# Substitutions in a minibinder against a DsrE/DsrF-like protein

The target was a DsrE/DsrF-like family protein from Clostridiales Family XVII. Incertae Sedis.

Target sequence: MVLRNIVNLMHEMPDLFIELVVHGAGLSLAVATETTLKDEIADLQDKGVTIAVCQNTMQAQNLTASDLLPGMTMVRAGIAEIVRRQQEGFSYVKP

Starting binder sequence: SPITRLMILLVKLPPAPGESPAERQEAIRKLVRLKVAFAMNAFGFSRKEALARLRETVAPDKLGAVEELIARDNQ

Here is the predicted structure of the unmutated complex.
Amino acid sequence: MVLRNIVNLMHEMPDLFIELVVHGAGLSLAVATETTLKDEIADLQDKGVTIAVCQNTMQAQNLTASDLLPGMTMVRAGIAEIVRRQQEGFSYVKP
Amino acid sequence: SPITRLMILLVKLPPAPGESPAERQEAIRKLVRLKVAFAMNAFGFSRKEALARLRETVAPDKLGAVEELIARDNQ
Repeated sequence: MVLRNIVNLMHEMPDLFIELVVHGAGLSLAVATETTLKDEIADLQDKGVTIAVCQNTMQAQNLTASDLLPGMTMVRAGIAEIVRRQQEGFSYVKP
Repeated sequence: SPITRLMILLVKLPPAPGESPAERQEAIRKLVRLKVAFAMNAFGFSRKEALARLRETVAPDKLGAVEELIARDNQ
């Protein structure tokens, strides 16, 4: 799935800075009581991948930072994060 | 829907110490190939769709690498 493809990308280009922005239905990935991927997420974070979660989605689902897995970066909105990171030299892939 | 189950991948390839311009361009070509594979494997795009989307969204320094892949596919 997406996480396995990130691991593959890191193997091919170890110096790449990587951030995964989750929003909408993807937020369940980061919620401690809902996720089935806790160990996989921790492994990515240990390898330096930033996992960013959308605060607008958290608010809509009545969630706070204490509901999330540790180490999550909270961002206001996915589009705003894309713009900010592009100004820092990041590029993106989206569906 | 699967499309709205969204994760946006943000990536940055920093310049390597002592990297020549030719080495930088080869690294960019590799990154573009890997972004195409990621779009196909993670997001389910066809190769043609992945290339079309990348051509519309990549920074100017990566556009040449995208156009090279499109041209090779049309041969």

Every structure and ranking here was computed, and none has been checked by experiment.

## 1. L6A/L31A

The first variant, L6A/L31A, ranked far worse than the starting design, which remained the parent sequence. Binder Leu6, in the first helix, had made a backbone hydrogen bond to target His23, while Leu31, in the second, had rested against target Met13 and Leu16. Alanine offers much less nonpolar surface, so lost packing was a plausible cause, but no reliable complex emerged to show it.

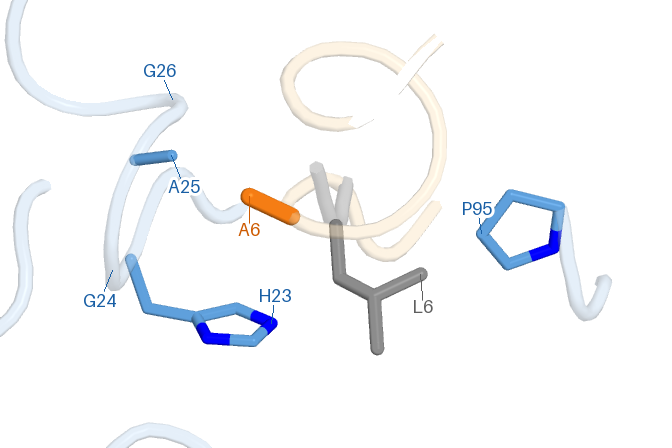
L6A beside target His23 and Pro95, with the old side chain in gray, the new one in orange and target residues in blue. Each close-up shows one of several predicted models, with close polar atoms joined by dashes; the text follows the consensus of the predictions, so the two can differ.

## 2. L34E/F38Y

With L34E/F38Y, the design ranked far worse. In the binder's second helix, Leu34 had covered target Leu9, Glu12 and Met13, and Phe38 had lain against target Asn5 and Ile6. The variant could not be placed with confidence. A negative charge among nonpolar groups and beside another glutamate was probably costly, although the added tyrosine hydroxyl may also have interfered.

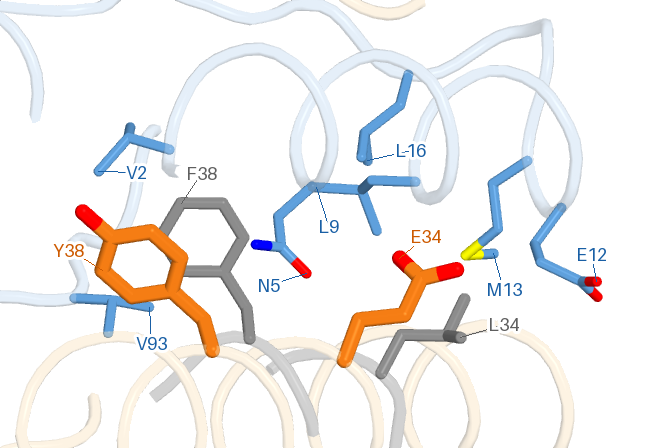
L34E/F38Y overlaid on the parent pose, near target Asn5, Leu9, Glu12 and Met13.

## 3. F43K/R53W

F43K/R53W also ranked far worse than the parent sequence. Both positions faced the end of the target chain: binder Phe43 had touched target Val93, Lys94 and Pro95, and binder Arg53 had hydrogen-bonded to that proline's backbone. Trading a ring for a charge may have spoiled the packing, but with no trustworthy pose, the bulky tryptophan could not be ruled out.

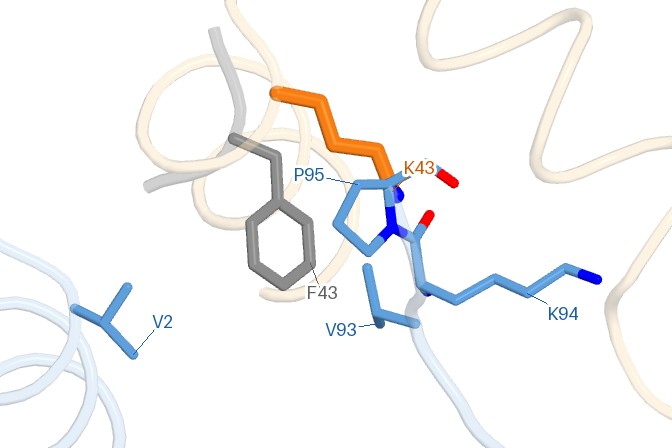
F43K superimposed on the parent pose, with target Val2, Val93, Lys94 and Pro95.

## 4. L10P/N41E

Next came L10P/N41E, which ranked far worse and gave no dependable complex. Leu10, in the binder's strand, had paired its backbone with target Glu19 and reached target Ile82, Arg85 and Tyr92. Binder Asn41 had only grazed target Asn5. Proline lacks an amide hydrogen and fits poorly within strands, making it the likelier culprit, though it was not tested alone.

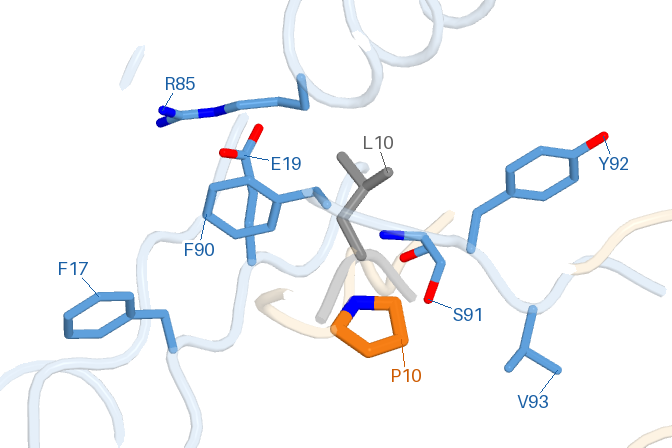
L10P laid onto the parent pose, among target Glu19, Arg85 and Tyr92.

## 5. I8F/L10T

The strand substitutions I8F/L10T ranked far worse. Both binder positions kept their backbone hydrogen bonds, and Phe8 added packing against target Val21 to the existing contacts with His23, Ile82 and Lys94. Thr10 gained a hydrogen bond to target Glu19 and a contact with Phe90, but no longer reached Ile82 or Arg85. This mix of gains and losses did not readily explain so large a drop.

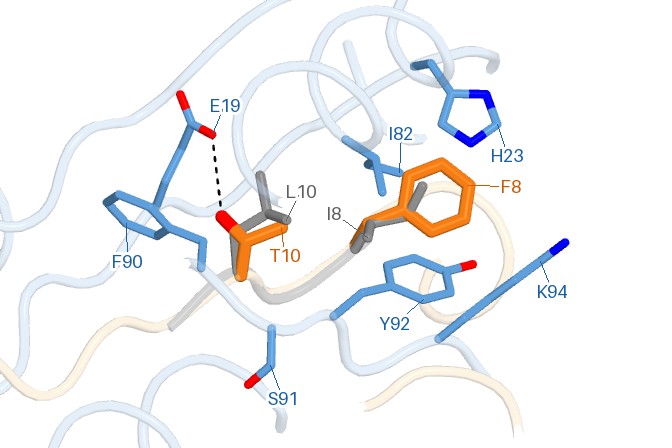
I8F/L10T with target Glu19, His23, Ile82, Phe90, Tyr92 and Lys94.

## 6. L10E/L31F

L10E/L31F ranked far worse, leaving the parent sequence unchanged. No convincing pose was found, so I can only reason from the old contacts. Glutamate at binder position 10 would have faced the like charge of target Glu19, and phenylalanine at 31 may have been too bulky for leucine's place against target Met13 and Leu16.

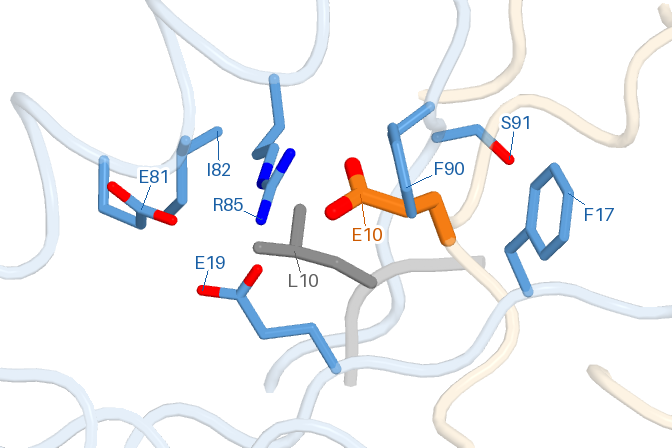
L10E overlaid on the parent pose, near target Glu19, Glu81, Ile82 and Arg85.

## 7. L6G/L10N

The variant L6G/L10N ranked far better and became the parent sequence. Binder Gly6 retained the backbone hydrogen bond to target His23. Binder Asn10 kept its backbone pairing with target Glu19, added a side-chain hydrogen bond to it, and touched target Ile82 and Phe90. Nearby, binder Val11 picked up target Ile18.

It is tempting to credit asparagine, whose neutral amide suits a neighboring carboxylate. Yet threonine had also bonded to Glu19, in a variant that fared badly. Glycine may instead have eased the turn from the binder's first helix into its strand. Because the substitutions arrived together, the gain belonged to the pair.

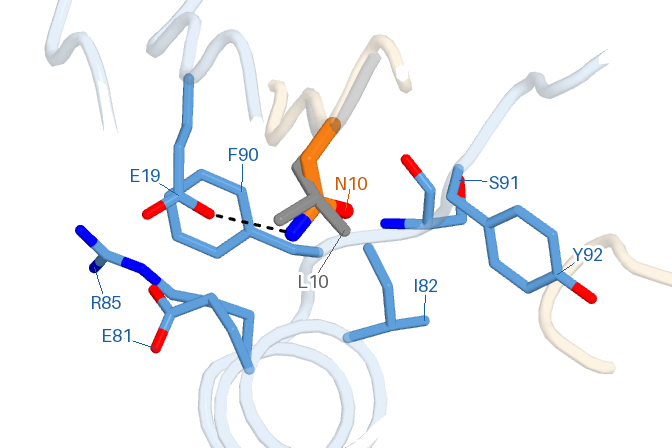
L10N among target Glu19, Ile82, Arg85 and Phe90.

## 8. N10R/F43Q

Against this new parent sequence, N10R/F43Q ranked far worse. Binder Arg10 formed a salt bridge with target Glu19, but Gln43 made no lasting contact where phenylalanine had covered target Val93, Lys94 and Pro95. Binder Ile8 also lost target Lys94. For the second time, a polar replacement for Phe43 accompanied a steep fall, suggesting that its packing mattered, although arginine may have contributed.

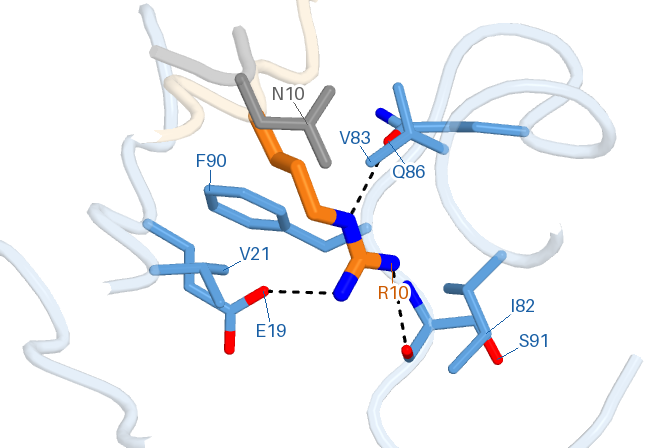
N10R beside target Glu19, Ile82 and Phe90.

## 9. K35L/F45M

K35L/F45M ranked better, and both substitutions were carried forward. Leucine at binder position 35 gave up lysine's hydrogen bond to target Ser91 but stayed against Val93. In the loop after that helix, binder Met45 touched target Pro95, as phenylalanine had.

Elsewhere, binder Thr57 gained hydrogen bonds to the backbone of target Tyr92, and binder Pro14 reached target Asp15. One reading is that a nonpolar neighbor suited Val93 and let the binder's third helix settle closer, though the effects of the two substitutions were not separated.

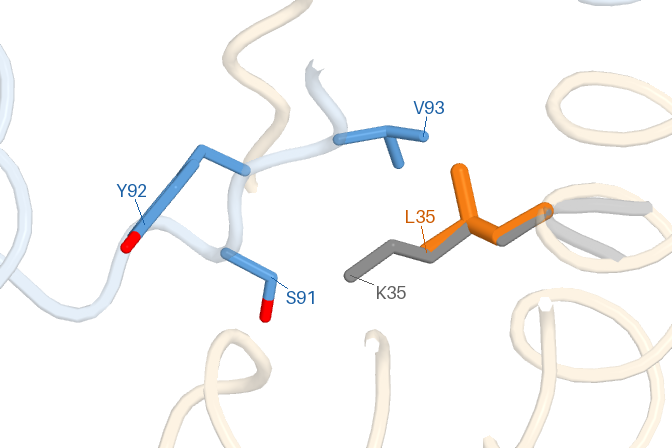
K35L next to target Ser91, Tyr92 and Val93.

## 10. I3P/T57S

I3P/T57S left the ranking essentially unchanged and was not kept. Binder Pro3 leaned on target Ala25, which isoleucine had only brushed. Binder Ser57 preserved threonine's hydrogen bonds and packing with target Tyr92. Serine retains the hydroxyl and lacks only a methyl group, so that methyl appeared dispensable.

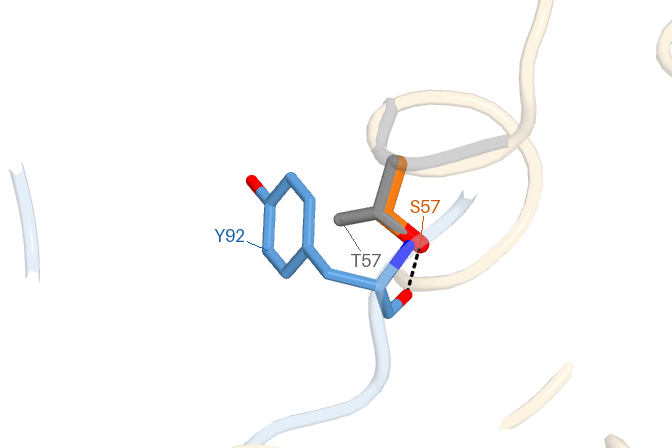
T57S alongside target Tyr92.

## 11. L9R/K12A

With L9R/K12A, the variant ranked far worse than the parent sequence. Both strand positions kept their backbone pairing, but binder Arg9 lost leucine's packing against target Ile6 and Val93. Binder Ala12 still touched target Phe90, while giving up lysine's packing with Phe17, Glu88 and Gly89 and its hydrogen bond to the Glu88 backbone. Strand pairing alone was apparently insufficient when a charge met a nonpolar site and a long side chain was cut short.

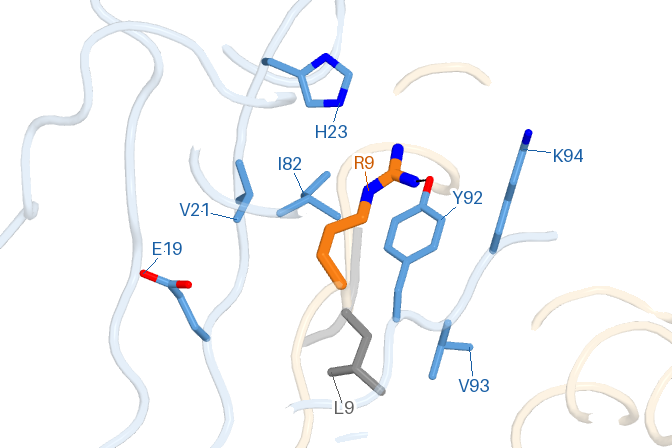
L9R with target Val21, Ile82, Tyr92, Val93 and Lys94.

## 12. I3E/N10M

I3E/N10M ranked about level with the parent sequence, which was retained. Binder Glu3, like isoleucine, hardly met the target. Binder Met10 lost the side-chain hydrogen bond to target Glu19 but spread across target Val21, Glu81, Ile82, Arg85, Phe90 and Tyr92. Either broader packing offset the lost bond, or neither counted for much.

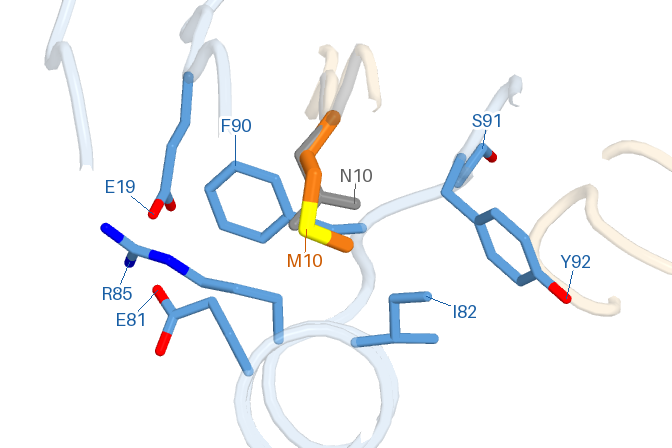
N10M among target Glu19, Glu81, Ile82, Arg85, Phe90 and Tyr92.

## 13. I3M/K62L

The ranking held steady for I3M/K62L, and the variant was set aside. Binder Met3 reached target Gly26 and Leu29, whereas position 62, in the fourth helix, remained at the fringe near target Ser91. Some contacts slipped elsewhere, including that of binder Lys12 with target Glu88. Extra packing at the rim seemed to bring no net benefit.

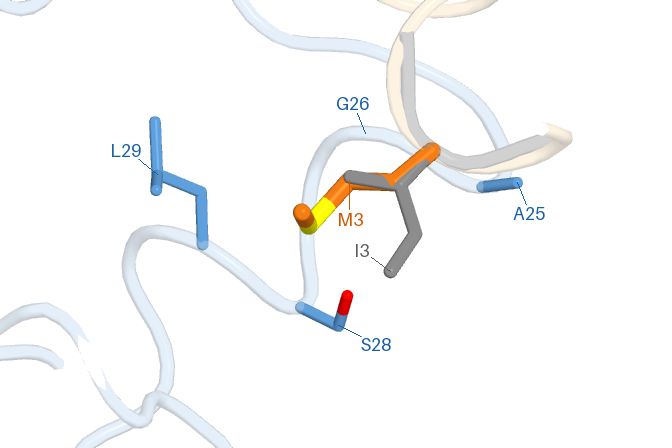
I3M near target Ala25, Gly26, Ser28 and Leu29.

## 14. R5F/R53F

R5F/R53F ranked about the same and was not adopted. Binder Phe5 settled against target Pro95, which arginine had scarcely reached. Binder Phe53 exchanged hydrogen bonds to the backbone of target Lys94 and Pro95 for packing along Tyr92, Val93 and Lys94. It also removed a positive charge from beside that lysine, so gains and losses may have cancelled.

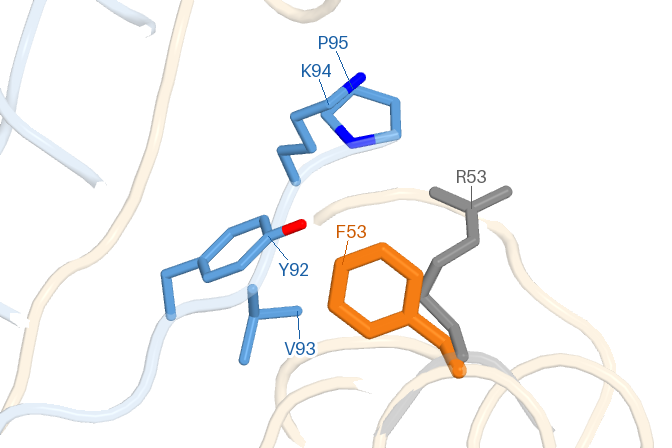
R53F beside target Tyr92, Val93, Lys94 and Pro95.

## 15. N10A/M45L

N10A/M45L ranked on a par with the parent sequence, which stayed in place. Binder Ala10 kept only the backbone hydrogen bond to target Glu19, and binder Leu45 made just glancing contact with target Pro95. That so much could be given up suggested that neither the Asn10 nor the Met45 side chain was essential in this background.

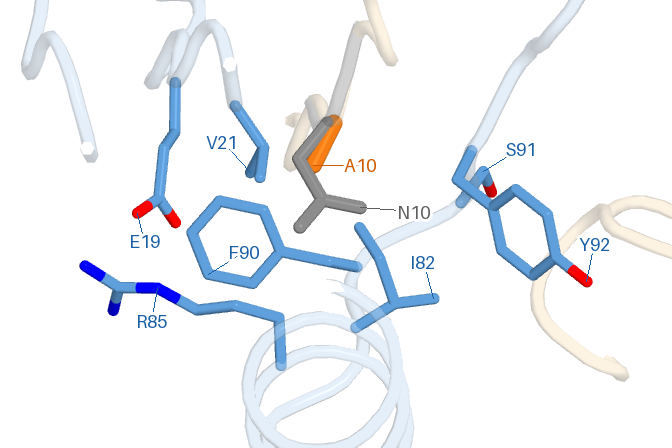
N10A with target Glu19, Arg85 and Phe90.

## 16. N41H/R53I

For N41H/R53I, the ranking was little changed, and neither substitution was kept. Binder His41 stayed at the margin near target Asn5. Binder Ile53 lost arginine's hydrogen bonds to the target backbone and only skimmed Lys94. Those bonds were perhaps worth little, or were balanced by repulsion between arginine and lysine.

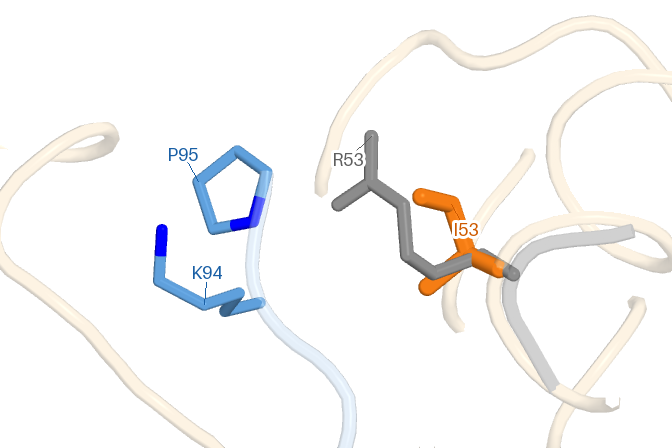
R53I near target Lys94 and Pro95.

## What this target wants from a binder

The best design was variant 9, carrying L6G/L10N/K35L/F45M. It ranked far better than the start, with a confidently predicted interface.

Final binder sequence: SPITRGMILNVKLPPAPGESPAERQEAIRKLVRLLVAFAMNAFGMSRKEALARLRETVAPDKLGAVEELIARDNQ

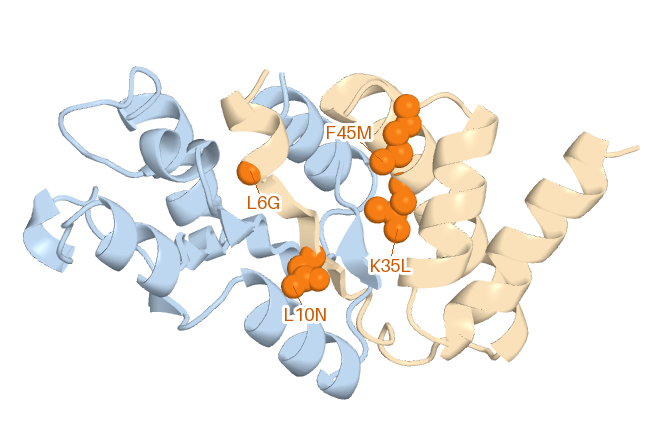
The whole final complex, with the target in pale blue, the binder in pale orange and the side chains that differ from the start as orange spheres.

The predictions favored a binder whose residues 6 to 12 made backbone hydrogen bonds on both sides, with target Phe17, Glu19, Val21 and His23 along one edge and Ser91 and Val93 along the other. The best-ranked designs entered this strand through Gly6, with aliphatic side chains at 8, 9 and 11 and a long lysine at 12. Binder position 10 accepted uncharged asparagine, methionine or alanine. Variants with proline, glutamate, arginine or threonine there ranked far worse, always alongside a second substitution.

Around the strand, the predictions favored nonpolar coverage: binder Leu31 and Leu34 over target Met13, binder Phe38 over target Asn5 and Ile6, and binder Leu35 and Phe43 against target Val93. A small hydroxyl-bearing residue at binder position 57 suited the backbone of target Tyr92. Binder positions 3, 5, 41, 45, 53 and 62 each tolerated some change.

On this evidence from paired substitutions, the things to avoid were charged or polar residues at binder positions 9, 34 and 43, and anything likely to interrupt the strand. An added hydrogen bond or salt bridge was no guarantee of better predicted binding.